Scientist: The target is a bacterial PIN family toxin from a toxin-antitoxin system: MGKETKEGLRVVLDTNVFVSALLFRGETAKLVRWWQEGKIVPVVTGETYDELVTALKYPKFKLSAEESKAVMNEEVLPYIDVIEVTHPVKGTSPDPDDDKFLSCAVSGKTTYLVTGDKGLLSLGQYRGLRITGVREFIEKMEKK

The starting binder is a nanobody: EVQLVESGGGLVQAGGSLRLSCVASGITDSLYFMAWYRQPPGNERDWVATIFPSSTLYADSVKGRFTVSRDNAKNTLYLQMNSLEPEDTATYYCWDRERNIWGQGTLVTVSS

Structure prediction before any mutation:
């Protein structure tokens, strides 16, 4: 049993996509299986990681404190690549709060940014980075 | 309407094993996003384990001793409890977090 972290497809998942993969029924949950198998490697910065930690604590997700720690320690931390922002992106997305995902994606040399955010999706591509929705990404991953 | 009914509790000596069942009626999808909680006498409910589509997570106090499994044909979630300790004494509940539905609980007593 091994993960192929250095050979997996490097991706950035926005916070909502990450939460959906971890906590909800549906096709987005396939992303967890794929990163467990080393097929994808989620890339984060300190800022995007902290946002995920905060989001998992929202009362609407009904996770106990111990349970949310277990999710991060066992389903996220072993599989992600934590990077430093070396190529900050500013003023590119319509919502400045979303620039952190672009900064992560560019600095992390990623192929895809997977998001449901219309502002990010409107960019389409950015310096070779493909910005795509969850369904489209899953379809691309499952094609032969 | 979804209903959850736990069974399998009882009295067991320390070091022993029990298997709890949670029969879910009215569920039309897979038995995911369900959890086991326990309430020791005089205490709050504590998280025990949760089954997600791609993983099963356990509280540190039970890791390595308890195993969750499911049988979709029987609409049943199981909690296999091995190497039981007196501190495991509690009423055990299964919980469907998405529907916010609890079972009635089953009492486990572990004697020293």

What is the site like?

Colleague: Every structure and outcome here is a computed prediction, not an assay result. Numbering runs sequentially along each chain, without an antibody scheme. The target offers hydrophobic Leu23, Phe24, Val32 and Val71, basic Arg25 and Lys62, and an acidic helix bearing Glu66, Glu67, Glu74 and Glu75. The binder's CDR1 lies by target Arg25, CDR2 and framework Trp47 meet the acidic helix, and CDR3 reaches target Lys62.

Scientist: How does the mutant S54T+E98Q compare with its parent, the starting design?

Colleague: Predicted affinity falls. In CDR2, Thr54 gains packing on target Val32, but in CDR3, Gln98 loses the glutamate's salt bridge to target Arg25. Either mutation could be responsible.

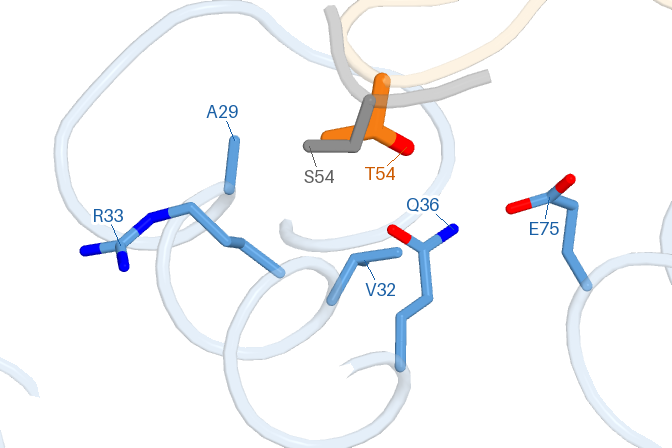
S54T near target Val32, Arg33 and Gln36, with the old side chain gray, the new one orange and target residues blue. The close-ups each come from a single predicted structure, whose polar contacts are dashed; the description keeps to bonds found in a majority of the models.

Scientist: What about S54D+R97H?

Colleague: Computed binding goes down sharply, and no reliable pose emerges. The parent's Arg97, in CDR3, rests on target Lys62 and pairs with Glu67. A shorter, mostly neutral histidine probably cannot do the same, though Asp54 may also contribute.

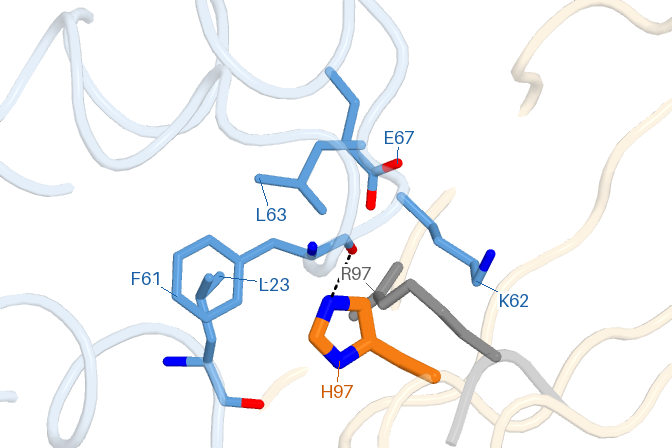
R97H beside target Leu23, Lys62 and Glu67.

Scientist: And T50K+N100K?

Colleague: It is a far poorer predicted binder, with no dependable placement. In the parent, CDR2's Thr50 hydrogen-bonds to target Glu67, while CDR3's Asn100 grazes target Lys62. Lysine might be too long at the first position and repelled at the second.

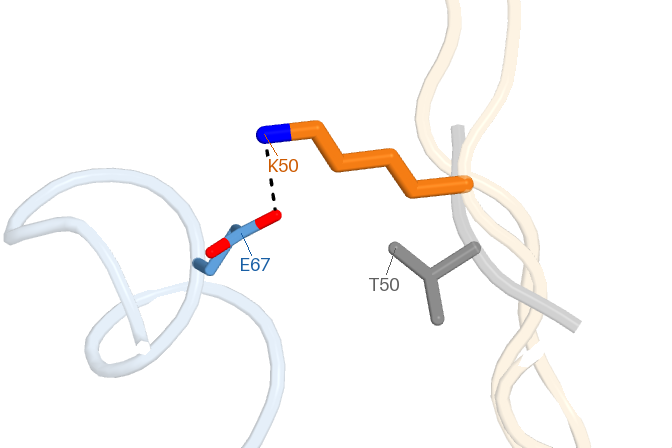
T50K beside target Glu67.

Scientist: How does S54D+R97T fare?

Colleague: It underperforms badly in silico, and its pose is uncertain. Threonine cannot reproduce binder Arg97's salt bridge, but both mutants that replace this arginine also carry S54D, so the causes remain entangled.

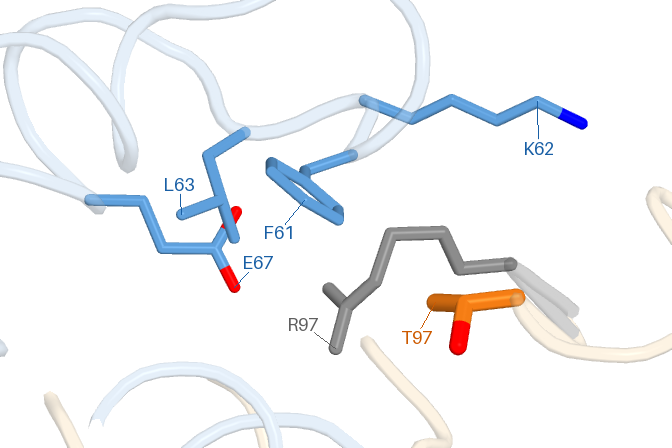
R97T, overlaid on the parent's pose, near target Lys62 and Glu67.

Scientist: What does W95Q do?

Colleague: Predicted affinity falls. Trp95 in CDR3 lies against target Lys62, whereas glutamine makes no lasting contact. Binder Arg97 gains a hydrogen bond to that lysine's backbone, apparently too little to replace a broad ring against its hydrocarbon stem.

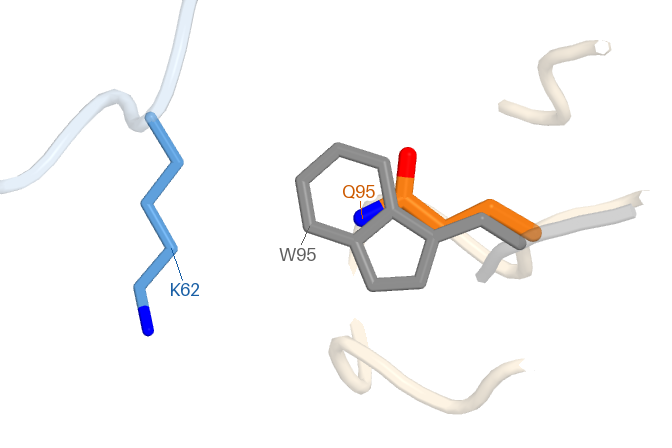
W95Q beside target Lys62.

Scientist: And F52L, in CDR2?

Colleague: Computed binding goes up, and this mutant becomes the parent. Phe52 leans on target Val71, while Leu52 meets target Leu23, as binder Pro53 now does too. Binder Phe33 shifts from target Leu23 and Phe24 to Leu63, and binder Tyr32 trades its backbone hydrogen bond to target Arg25 for packing. The smaller side chain may let the loops settle more comfortably.

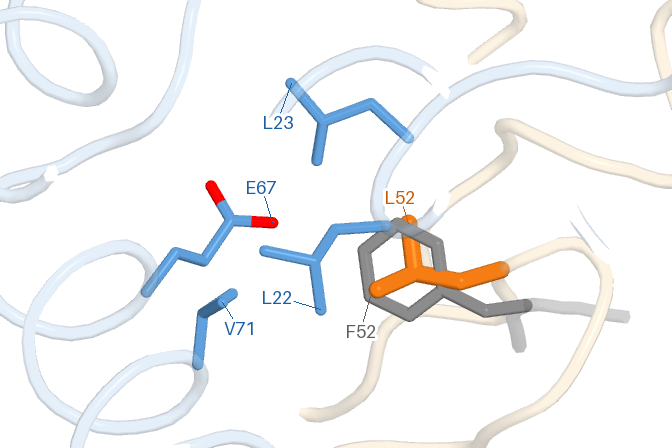
F52L among target Leu22, Leu23, Glu67 and Val71.

Scientist: What happens with E98D?

Colleague: Predicted affinity is essentially unchanged, so the parent stays. Here Glu98 only skims target Lys62, and Asp98 only skims target Phe24. Binder Phe33 regains target Leu23, but shortening a loosely engaged acid seems to matter little.

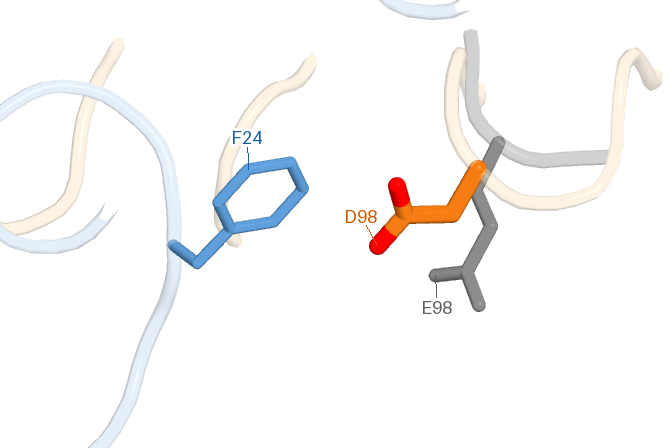
E98D near target Phe24.

Scientist: What about F33I+E98F?

Colleague: The pair is computed to be strongly unfavorable and yields no trustworthy pose. It removes the CDR1 ring that rests on target Leu63 and replaces a CDR3 acid with a bulky hydrophobe. Lost packing is a plausible cause, but neither mutation is isolated.

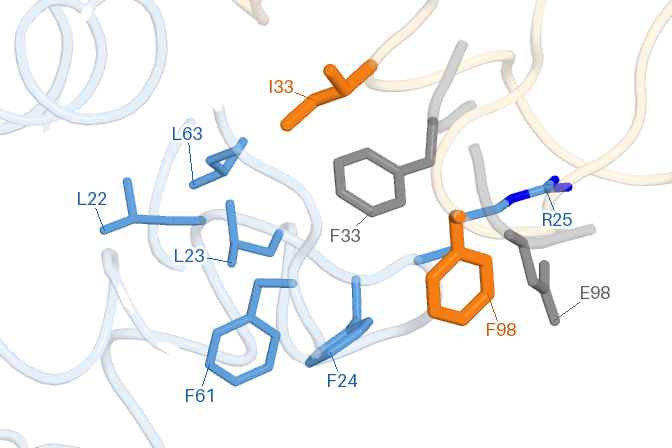
F33I and E98F near target Leu23, Phe24, Arg25 and Leu63.

Scientist: How does S54Y do?

Colleague: Computed binding holds about level, and the parent is retained. Ser54 now touches target Val32 and hydrogen-bonds to Arg33, Gln36 and the backbone of Ala29. Tyrosine gives up those bonds and lies against target Val32 and Arg33, while binder Leu52 loses target Leu23 and CDR1 contacts rearrange. It looks like an even trade.

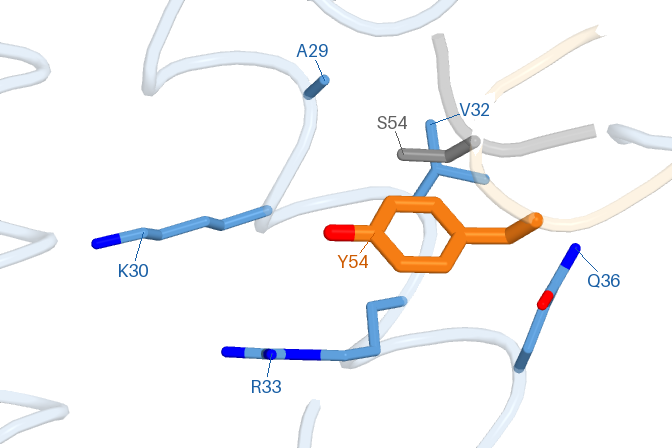
S54Y beside target Ala29, Val32, Arg33 and Gln36.

Scientist: And P53F+E98Y?

Colleague: Predicted affinity falls steeply. Pro53 in CDR2 nestles against target Leu23, Phe24 and Arg25, whereas Phe53 meets target Ala29. Tyr98 finds no stable partner. Binder Leu52 also loses target Leu23, and binder Arg97 loses its backbone hydrogen bond to target Lys62.

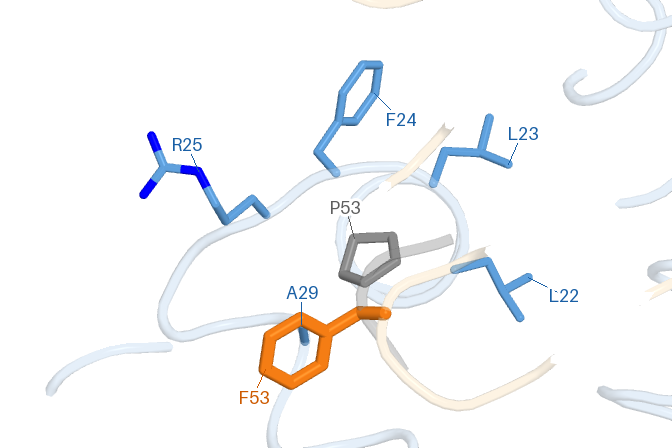
P53F near target Leu23, Phe24, Arg25 and Ala29.

Scientist: What does P53F do alone?

Colleague: It is also a far poorer predicted binder, so the damage does not require E98Y. The ring touches target Arg25 and Ala29 but leaves Leu23 and Phe24, and binder Leu52 and Arg97 suffer the same losses. Compact, rigid proline probably both fits this patch and shapes the loop.

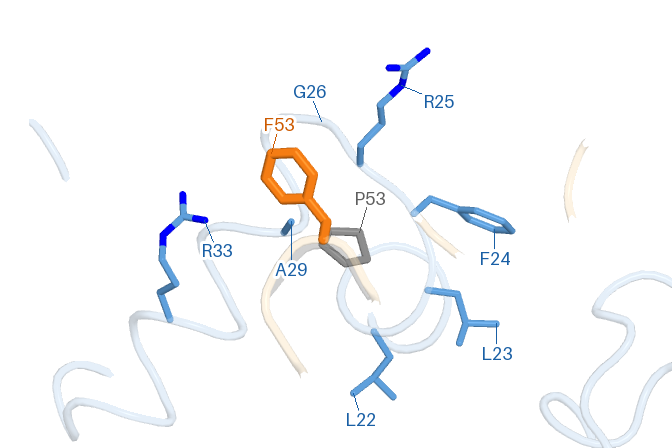
P53F among target Leu23, Phe24, Arg25, Ala29 and Arg33.

Scientist: What about S54Y+N100T?

Colleague: This mutant outperforms the parent in silico and replaces it. Thr100 settles against target Lys62, which asparagine only brushes. Tyr54 covers target Ala29, Val32 and Arg33 and keeps the backbone hydrogen bond to Gln36. Binder Phe33 returns to target Leu23, Phe24 and Arg25, though binder Leu52 loses its packing on Leu23. Since S54Y alone is neutral, Thr100 seems to tip the balance, possibly in cooperation with the tyrosine.

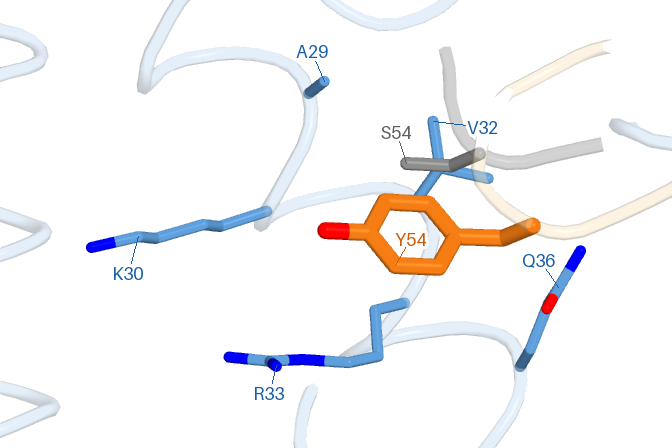
S54Y alongside target Ala29, Val32, Arg33 and Gln36.

Scientist: And L57V, in CDR2?

Colleague: Predicted affinity hardly moves, and the mutation is not kept. Both side chains lie on target Ala70, Val71 and Glu74. Valine adds target Glu75, and binder Arg97 gains a hydrogen bond to the backbone of target Phe61. The contacts don't explain why these additions bring no benefit.

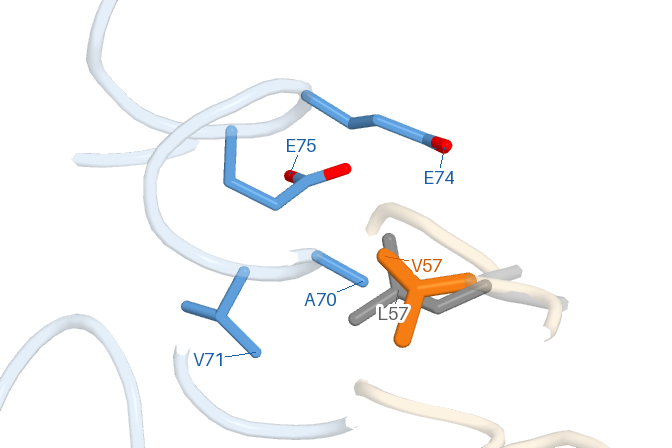
L57V facing target Ala70, Val71, Glu74 and Glu75.

Scientist: How does L57F+E98D fare?

Colleague: Predicted affinity rises, and both mutations enter the parent. Phe57 keeps leucine's contacts and adds target Glu75, while Asp98 gives up the salt bridge that Glu98 has by now regained with target Arg25. Binder Tyr32 gains packing and a hydrogen bond with target Phe24, and binder Phe33 moves back to target Leu63. Valine reaches the same residues as Phe57 without benefit, so the ring's broader surface may matter. E98D is neutral alone, but on an earlier parent, so credit remains uncertain.

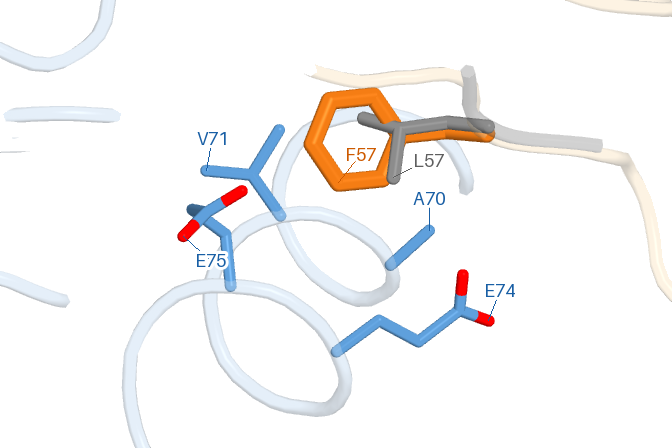
L57F facing target Ala70, Val71, Glu74 and Glu75.

Scientist: What happens with T50K+Y54T?

Colleague: Computed binding goes down a long way, leaving no credible pose. The mutant removes both Thr50's hydroxyl, which bonds to target Glu67, and the ring covering target Ala29, Val32 and Arg33. Both Lys50 mutants fare badly, hinting that a nearby opposite charge cannot make up for poor fit, although each carries another mutation.

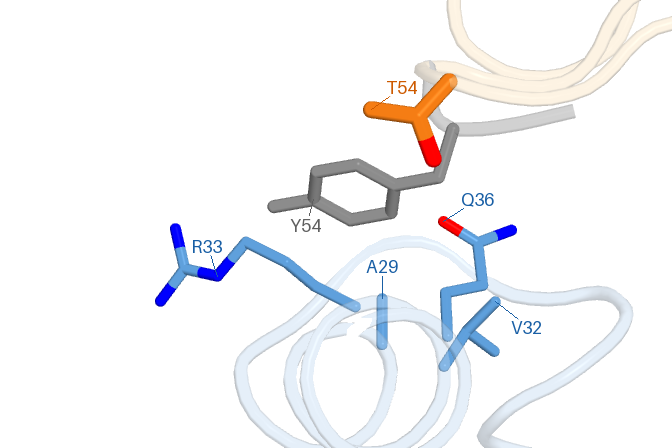
Y54T, overlaid on the parent's pose, near target Ala29, Val32, Arg33 and Gln36.

Scientist: And W95E+T100Q?

Colleague: Together they are computed to be highly unfavorable. In this parent, Trp95 and Thr100 only graze target Lys62. Gln100 still does, but Glu95 holds no contact despite its complementary charge. Binder Phe33 loses target Leu63 and Glu67, and binder Arg97 swaps its hydrogen bond to target Leu23 for a salt bridge with Glu67. The tryptophan's bulk may help position its neighbors, which would also fit W95Q.

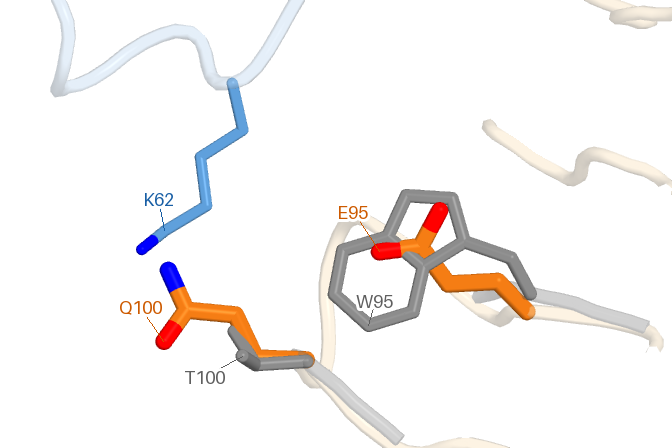
W95E and T100Q near target Lys62.

Scientist: What does R97M do?

Colleague: It underperforms in silico. Arg97 hydrogen-bonds to the backbones of target Leu23 and Phe61 and lies against Leu23 and Lys62. Methionine instead touches target Phe24 and cannot donate those bonds. New hydrogen bonds from binder Tyr37 to target Glu67 and from binder Ser55 to target Gln36 apparently do not compensate.

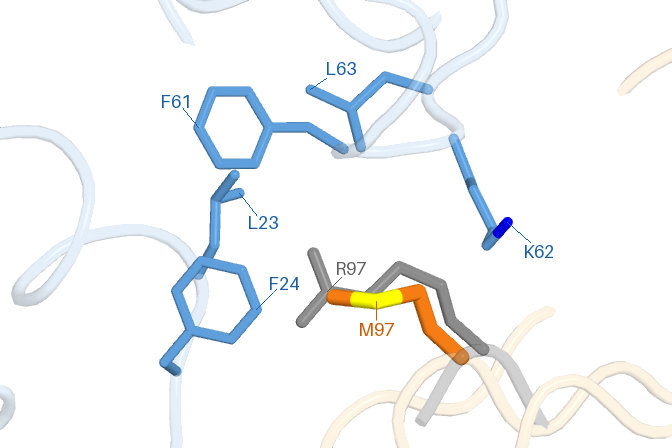
R97M among target Leu23, Phe24, Phe61 and Lys62.

Scientist: Which design is best overall?

Colleague: The one carrying F52L+S54Y+L57F+E98D+N100T, a far better predicted binder than the start: EVQLVESGGGLVQAGGSLRLSCVASGITDSLYFMAWYRQPPGNERDWVATILPYSTFYADSVKGRFTVSRDNAKNTLYLQMNSLEPEDTATYYCWDRDRTIWGQGTLVTVSS

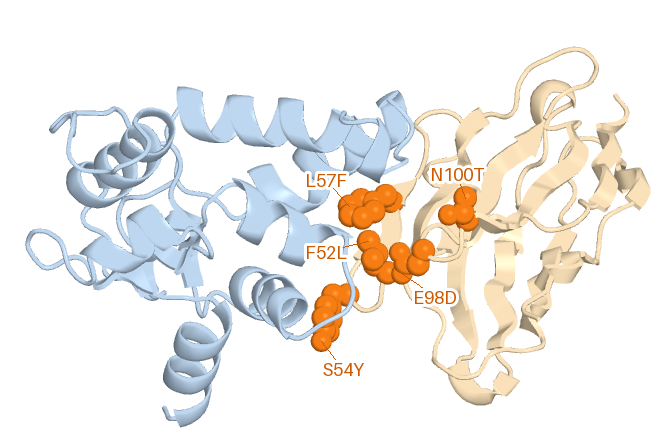
The final complex, with the target pale blue, the binder pale orange and side chains that differ from the start as orange spheres.

Scientist: So what does this target want from a binder?

Colleague: Along the target's acidic helix, the predictions favor broad packing from binder Trp47 and Phe57, with small hydroxyl residues, Thr50 and Ser55, bonding to the glutamates and framework Lys63 pairing with target Glu74. Around target Leu23 and Phe24, they favor leucine over phenylalanine at binder position 52, proline at 53 and an arginine at 97 that can bond to exposed backbone, with aromatic Tyr32 and Phe33 alongside. Binder Trp95 and Thr100 suit the region by target Lys62, and binder Tyr54, paired with Thr100, suits the helix around target Val32. Either acid serves at binder position 98.

On the binder, the predictions argue against phenylalanine at 53, polar replacements for Trp95 and giving up Arg97. Less certainly, because they appear only in pairs, they also disfavor Lys50, Asp54 and Ile33.